# Reading a nanobody interface on a RelE/ParE family toxin

The target was a type II toxin-antitoxin system RelE/ParE family toxin from Duganella, and the binder was a 116-residue nanobody. All structures and binding effects here were computed, with no experimental measurement behind them.

Target sequence: MFTVVIRPRAAADFEASYDYYARVASPSVAESFSNDFQSVCDLIASLPEIGSRRFAHLFPGKNLRSWSLHRFPVRVVYLVGRKQVEIVAVEHERREPLSASGEQENSRSGAPLRCRAMYAVGNV

Starting nanobody: EVQLVESGGGLVQAGGSLGLSCSASGLTSVILSMGWYRQAPGKQREFVARIFRNGLTFYADTVKGRFTISRDNAKNTVYLQMNSLKPEDTAVYYCSSRDSRARTYWGQGTLVTVSS

Structure prediction before any mutation:
Amino acid sequence: MFTVVIRPRAAADFEASYDYYARVASPSVAESFSNDFQSVCDLIASLPEIGSRRFAHLFPGKNLRSWSLHRFPVRVVYLVGRKQVEIVAVEHERREPLSASGEQENSRSGAPLRCRAMYAVGNV
Amino acid sequence: EVQLVESGGGLVQAGGSLGLSCSASGLTSVILSMGWYRQAPGKQREFVARIFRNGLTFYADTVKGRFTISRDNAKNTVYLQMNSLKPEDTAVYYCSSRDSRARTYWGQGTLVTVSS
């Protein structure tokens, strides 16, 4: 299984969406969003090459992939490395992520965070 | 008034383990996530770990594989199990929570000292 890490900006994107759904819908909808995200993390940890290469041109020379959440209009954009998957964006579905978004020049960057999937089961 | 109370800090030898806990009280909204930050003397406060209601966790790279965050939603309590402690882990550890109204709360901190 690959280790899943998440860039600080992508973690912030996830948290913003989570807070949005909790505030405008309900805590239950935010939980569903988080569960759907966690399922994507588990999937790409086990099958890192499953994601679409639709946006691969944005990172020439890198193995960029994307996967959409099942129940939410949100896409996970990630890079496949040697033993890890790095989530670089968690964003509302657009035609051209990262290049066409309203995102300004990021005012800061940070070290990747470790995303640890909490599976609830099977740990006997 | 919302209050976060940390406990479990203390002195421990390098290679040892220590468990922290943090309980939230006085809540007016649902807690969405809880986490831990730390500040060593002369350094900026840094992220350690965060857990969401569904159990999703984020960890700083510096603590991966050594620290485990967990929670009890019924008690609004978060735990941090710290194993394989190093002198570099010496810091004041702060509990943090975020509620469904996007408010962030902080505890007063608990000191962890790791001696060599």

Residues are numbered sequentially along each chain, not by an antibody scheme.

The starting design leaned mainly on CDR2. Its Phe52, Leu56 and Phe58 gathered around target Phe14 on a largely helical surface, while its Arg53 and Asn54 made polar contacts nearby. From CDR1, Val30 touched target Pro27, and Leu32 rested on target Tyr18 and Ala22. In CDR3, Arg98 formed salt bridges with target Glu15 and Asp19.

## 1. R53I

The CDR2 substitution R53I was predicted to impair binding severely, so the starting design remained the running best. Arginine had lain against target Glu31 and paired with its charge. Isoleucine could not form that salt bridge, but the mutant had no reliable pose to show whether this was the cause.

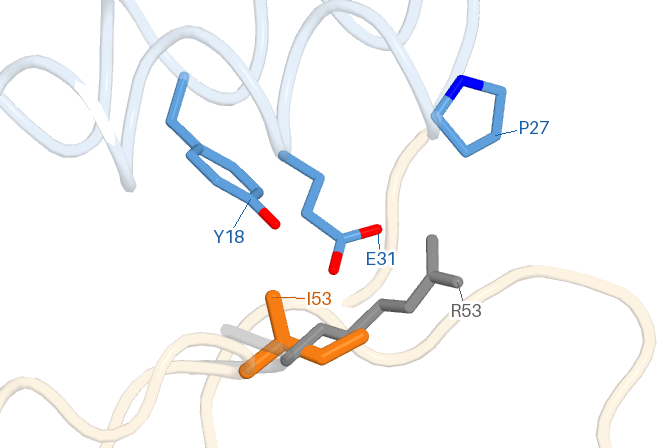
R53I near target Tyr18, Pro27 and Glu31, with the old side chain gray, the new one orange and target residues blue. The close-ups each come from a single predicted structure, whose polar contacts are dashed; some don't hold up in repeat predictions, and the text doesn't count them.

## 2. L32P and G55L

Together, L32P and G55L were expected to hurt badly. Binder Leu32 had covered target Tyr18 and Ala22, whereas binder Gly55 had no steady partner. No credible complex emerged. Adding proline and removing glycine both restrict a backbone, so either might have distorted its loop.

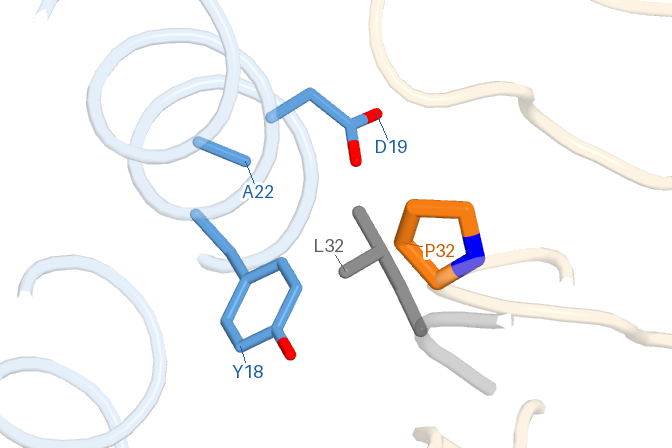
L32P beside target Tyr18, Asp19 and Ala22.

## 3. R53L and T57A

The mutant carrying R53L and T57A was predicted to improve binding and became the running best. Binder position 53 traded its salt bridge to target Glu31 for a backbone hydrogen bond to target Tyr18. Binder Ala57 grazed target Ala120 and Gly122, where threonine had made no lasting contact. The pose shifted, bringing binder Phe58 onto target Tyr119.

The salt bridge thus appeared dispensable. Leucine may have fitted the loop better than beta-branched isoleucine, or alanine may have supplied the gain; neither was tested alone.

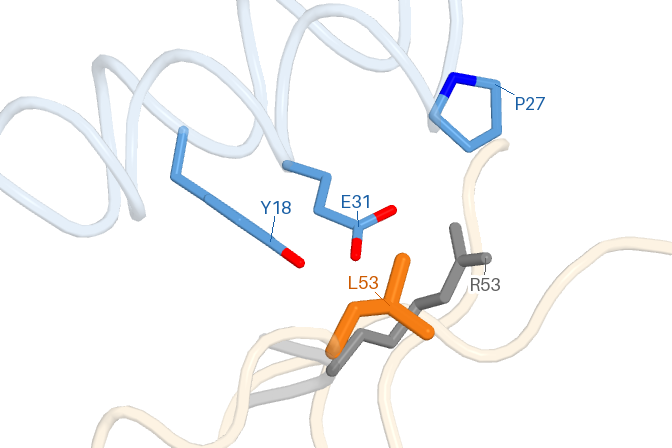
R53L with target Tyr18, Pro27 and Glu31.

## 4. L56F

L56F left predicted binding about unchanged and was not kept. Like leucine, the ring lay against target Phe14 and Phe37, and it also reached Gln38 and Cys115. In a shifted pose, binder Phe47 met target Leu113 and binder Asp61 paired with target Arg114, but binder Phe58 left target Tyr119. A larger hydrophobe seemed tolerable without offering any net benefit.

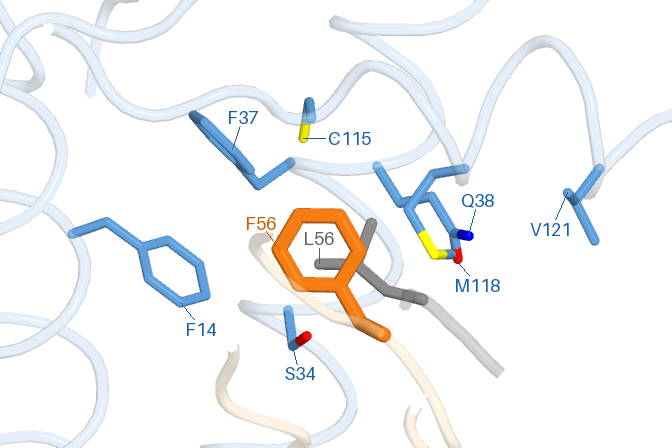
L56F among target Phe14, Phe37, Gln38 and Cys115.

## 5. L32W and R50G

Combining L32W with R50G was predicted to impair binding greatly. Binder Leu32 had nestled against target Tyr18, Ala22 and Pro27, its backbone hydrogen-bonded to that tyrosine, while binder Arg50 only brushed target Glu15. The mutant could not be placed with confidence. Tryptophan may have been too bulky, or glycine may have loosened the base of CDR2.

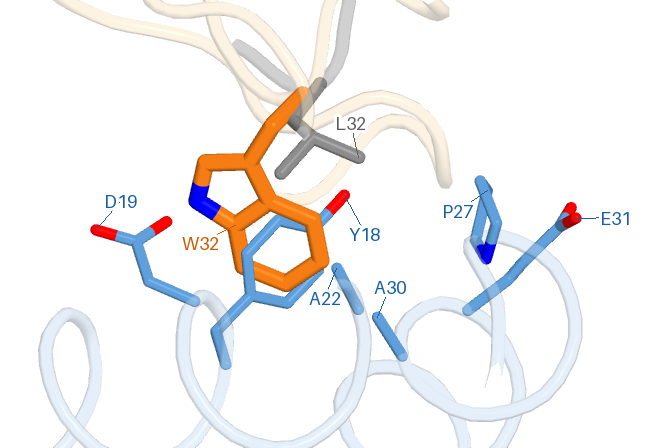
L32W overlaid on the earlier pose, near target Tyr18, Ala22 and Pro27.

## 6. F58P and Y59F

F58P with Y59F was expected to hurt severely. Binder Phe58 had contacted target Ile6, Ala11, Phe14 and Tyr119, while binder Tyr59 skimmed target Met118 and Ala120. No dependable pose remained. Replacing a well-packed ring with proline seemed the likelier cause, although the two substitutions were not separated.

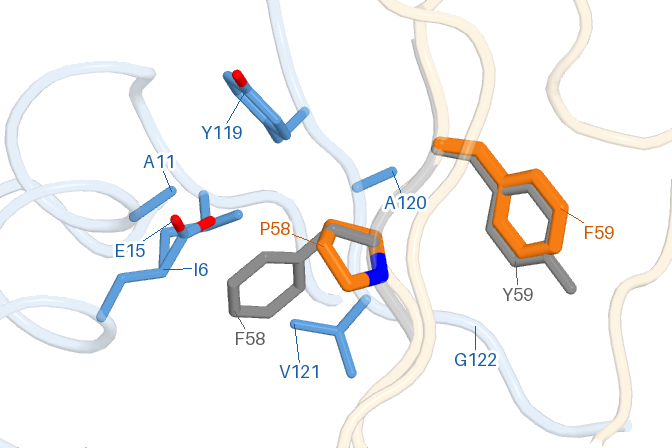
F58P and Y59F overlaid on the earlier pose, with target Ile6, Ala11, Tyr119 and Ala120.

## 7. T104D

In CDR3, T104D was predicted to improve binding greatly, and it joined the running best. Neither threonine nor aspartate made a steady contact with the target, so the contacts did not explain the gain. An effect on loop shape or overall charge was possible.

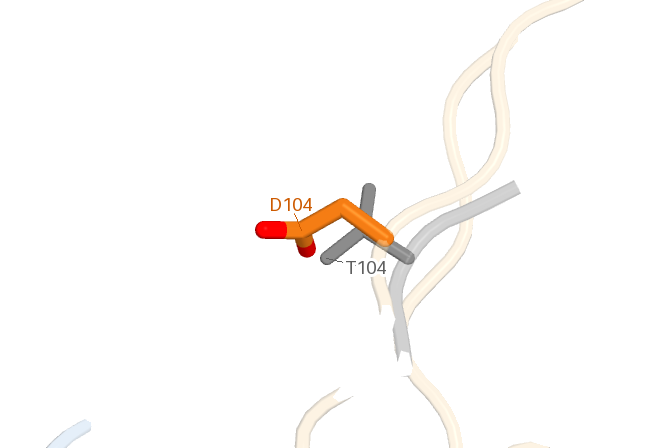
T104D, with no target residue close enough to draw.

## 8. F52L

F52L was expected to hurt binding badly. The binder's phenylalanine had sat against target Phe14, Glu15 and Tyr18, and with leucine no trustworthy pose was found. Hydrophobicity alone was apparently insufficient where a broad, flat ring had met aromatic neighbours.

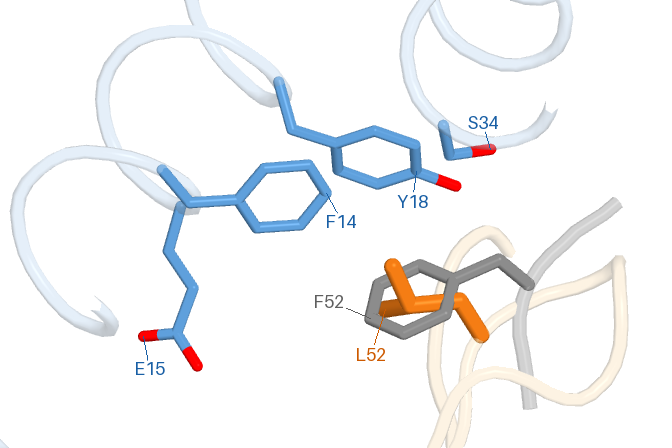
F52L beside target Phe14, Glu15 and Tyr18.

## 9. F52P

A large impairment of binding was predicted for F52P. The ring facing target Phe14, Glu15 and Tyr18 was gone, and the mutant's placement was uncertain. As with leucine, lost aromatic packing was a plausible cause, perhaps compounded by proline's rigid backbone.

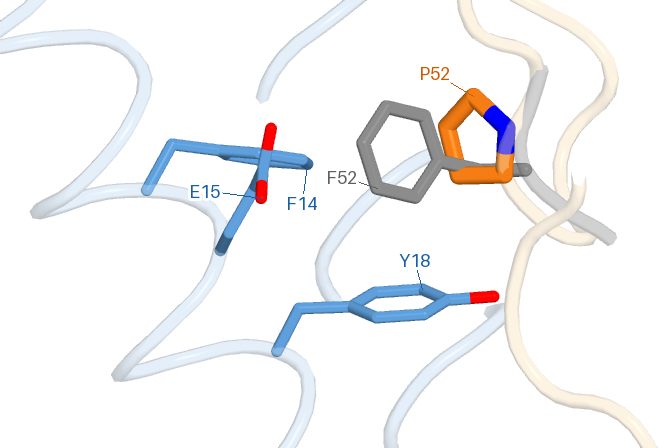
F52P overlaid on the earlier pose, facing target Phe14, Glu15 and Tyr18.

## 10. M34Y

The CDR1 substitution M34Y was expected to help and was carried forward. Neither side chain touched the target consistently, but binder Leu53 gained contact with target Pro27. Tyrosine may therefore have acted indirectly, by adjusting how the binding loops sat.

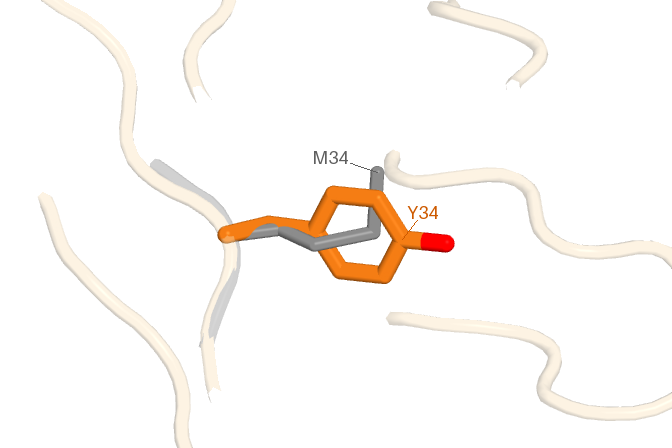
M34Y, with no target residue near enough to show.

## 11. A57R

A57R was predicted to impair binding sharply. In the running best, binder Ala57 shared a backbone-to-backbone hydrogen bond with target Gly122. Arginine instead leaned on target Val124, the pose moved, and binder Leu53 lost target Pro27. The long side chain probably disturbed the close approach of the two backbones.

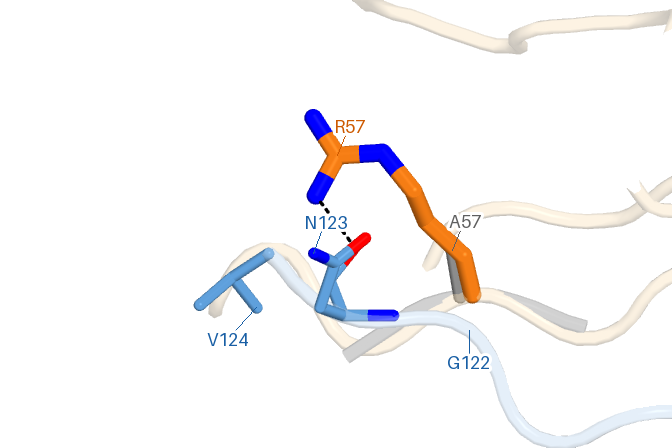
A57R alongside target Gly122, Asn123 and Val124.

## 12. F52Q

With F52Q, binding was expected to suffer greatly. A flexible polar amide replaced the ring that had rested on target Phe14, Glu15 and Tyr18, leaving no convincing pose. Leucine, proline and glutamine all pointed to a need for the aromatic ring here.

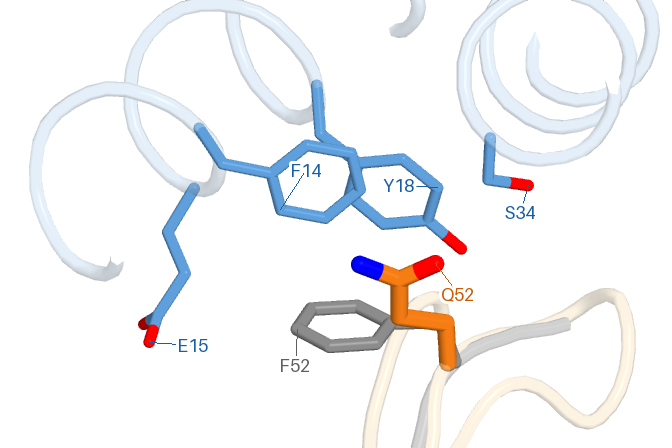
F52Q overlaid on the earlier pose, near target Phe14, Glu15 and Tyr18.

## 13. N54T

N54T was predicted to impair binding by a wide margin. Binder Asn54 had hydrogen-bonded to target Ser34, including its backbone, and to target Asn35. Threonine touched both residues and target Glu31, but of those bonds it kept only the one to the serine side chain. Binder Tyr59 gained contact with target Ala120, while binder Leu53 lost target Pro27. A hydroxyl apparently could not reproduce the amide's hydrogen-bond network.

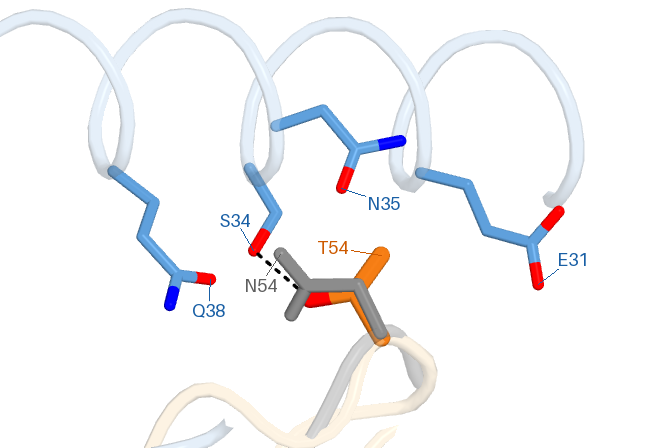
N54T with target Glu31, Ser34 and Asn35.

## 14. L56D

The L56D substitution was expected to hurt severely. Leucine had lain against target Phe14 and Phe37, and the aspartate mutant gave no reliable complex. Burying a charge against those rings would be costly, which was consistent with the tolerance of nonpolar phenylalanine here.

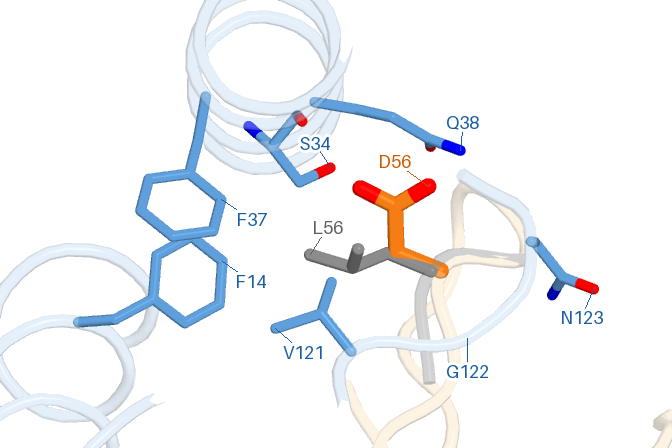
L56D overlaid on the earlier pose, near target Phe14, Phe37 and Gln38.

## 15. A57S

A57S made little difference to predicted binding, and the running best kept alanine. Serine preserved the backbone hydrogen bond with target Gly122, and binder Asn54 picked up contact with target Glu31. Unlike arginine, it seemed small enough to leave the backbone pairing undisturbed.

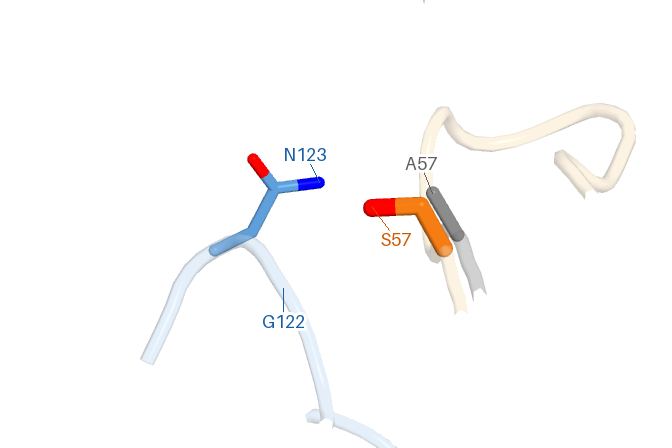
A57S next to target Gly122 and Asn123.

## 16. V30S and L56Q

Pairing V30S with L56Q was predicted to impair binding. The nanobody adopted a different pose, in which its Ser30 lacked valine's contact with target Pro27. Binder position 56 left target Phe14 and Phe37 and only grazed target Asp19. Both substitutions made a nonpolar contact residue polar, so either could have been responsible.

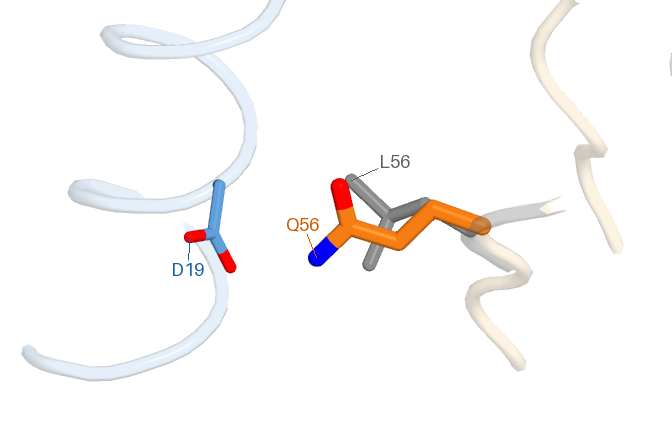
L56Q near target Asp19, with the old binder overlaid on the new pose.

## 17. V30W and F58I

V30W and F58I together were expected to hurt greatly. Binder Val30 had touched target Pro27, and binder Phe58 had filled a patch formed by target Ile6, Ala11, Phe14, Phe37 and Val121. The mutant had no well-defined pose. Crowding by tryptophan and poorer filling by isoleucine were both plausible.

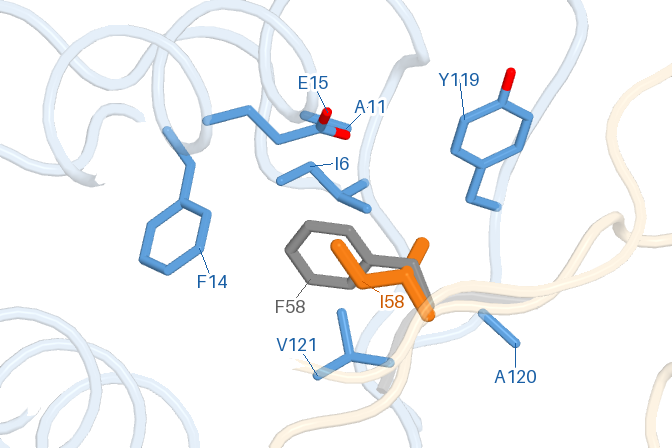
F58I overlaid on the earlier pose, among target Ile6, Ala11, Phe14 and Val121.

## 18. A57W and F58M

For A57W with F58M, the prediction was severely impaired binding. Binder Trp57 kept the backbone bond to target Gly122 and spread along target Ala120 through Asn123. Binder Met58, however, reached only Ala11 and Phe14 of the target's hydrophobic patch. Binder Arg98 gained packing against target Asp19, but binder Leu32 and Leu53 both left target Pro27, and the latter also left target Glu31. The new contacts apparently did not make up for those lost, though neither substitution could be blamed alone.

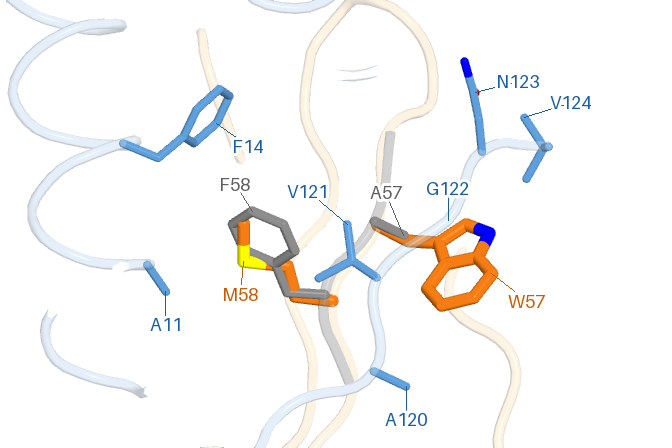
F58M and A57W with target Ala11, Phe14 and Ala120 through Val124.

## 19. N54L

N54L was expected to hurt binding badly. Leucine lost asparagine's hydrogen bonds to target Ser34 and Asn35 and rested on target Glu31 instead. As the pose shifted, binder Val30 and Leu32 came off target Pro27, and the latter lost its backbone bond to target Tyr18. Together with N54T, this suggested that the amide helped hold the nanobody in register.

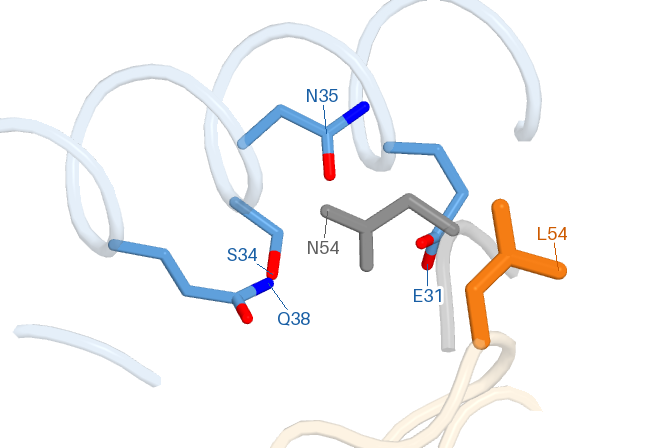
N54L near target Glu31, Ser34 and Asn35.

## The final design and what this target favored

The best design overall carried M34Y, R53L, T57A and T104D. It was predicted to bind far better than the start, with a confidently modelled interface.

Final nanobody: EVQLVESGGGLVQAGGSLGLSCSASGLTSVILSYGWYRQAPGKQREFVARIFLNGLAFYADTVKGRFTISRDNAKNTVYLQMNSLKPEDTAVYYCSSRDSRARDYWGQGTLVTVSS

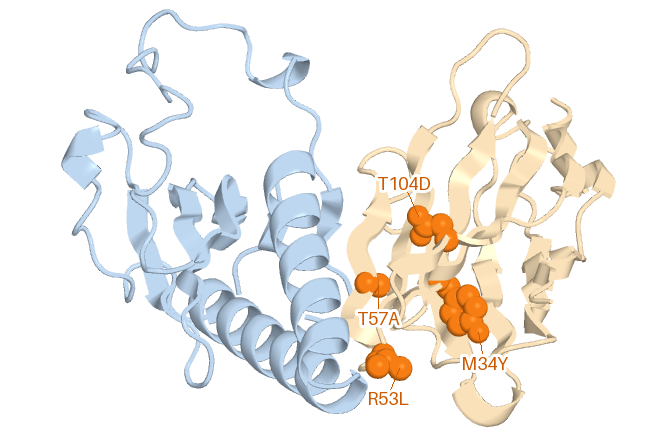
The final complex, with the target pale blue, the binder pale orange and the side chains that differ from the start as orange spheres.

The predictions favored a hydrophobic CDR2 cluster around target Phe14: phenylalanine at binder position 52, leucine or phenylalanine at 56, and probably phenylalanine at 58, which was changed only in pairs. Beside it, they favored binder Asn54 for hydrogen bonds to target Ser34 and Asn35.

Alanine or serine suited binder position 57, where the backbones of binder residues 57, 59 and 61 paired with target Gly122, Ala120 and Met118. Moderate-sized hydrophobes at binder positions 30, 32 and 53 covered the area around target Tyr18 and Pro27, though that evidence came mostly from paired substitutions. Binder Tyr34 and Asp104 were expected to help without steady target contact.

In the binder, the predictions argued against removing the ring at 52 or the amide at 54, and against placing isoleucine at 53, aspartate at 56, a long side chain at 57 or proline at these contact positions.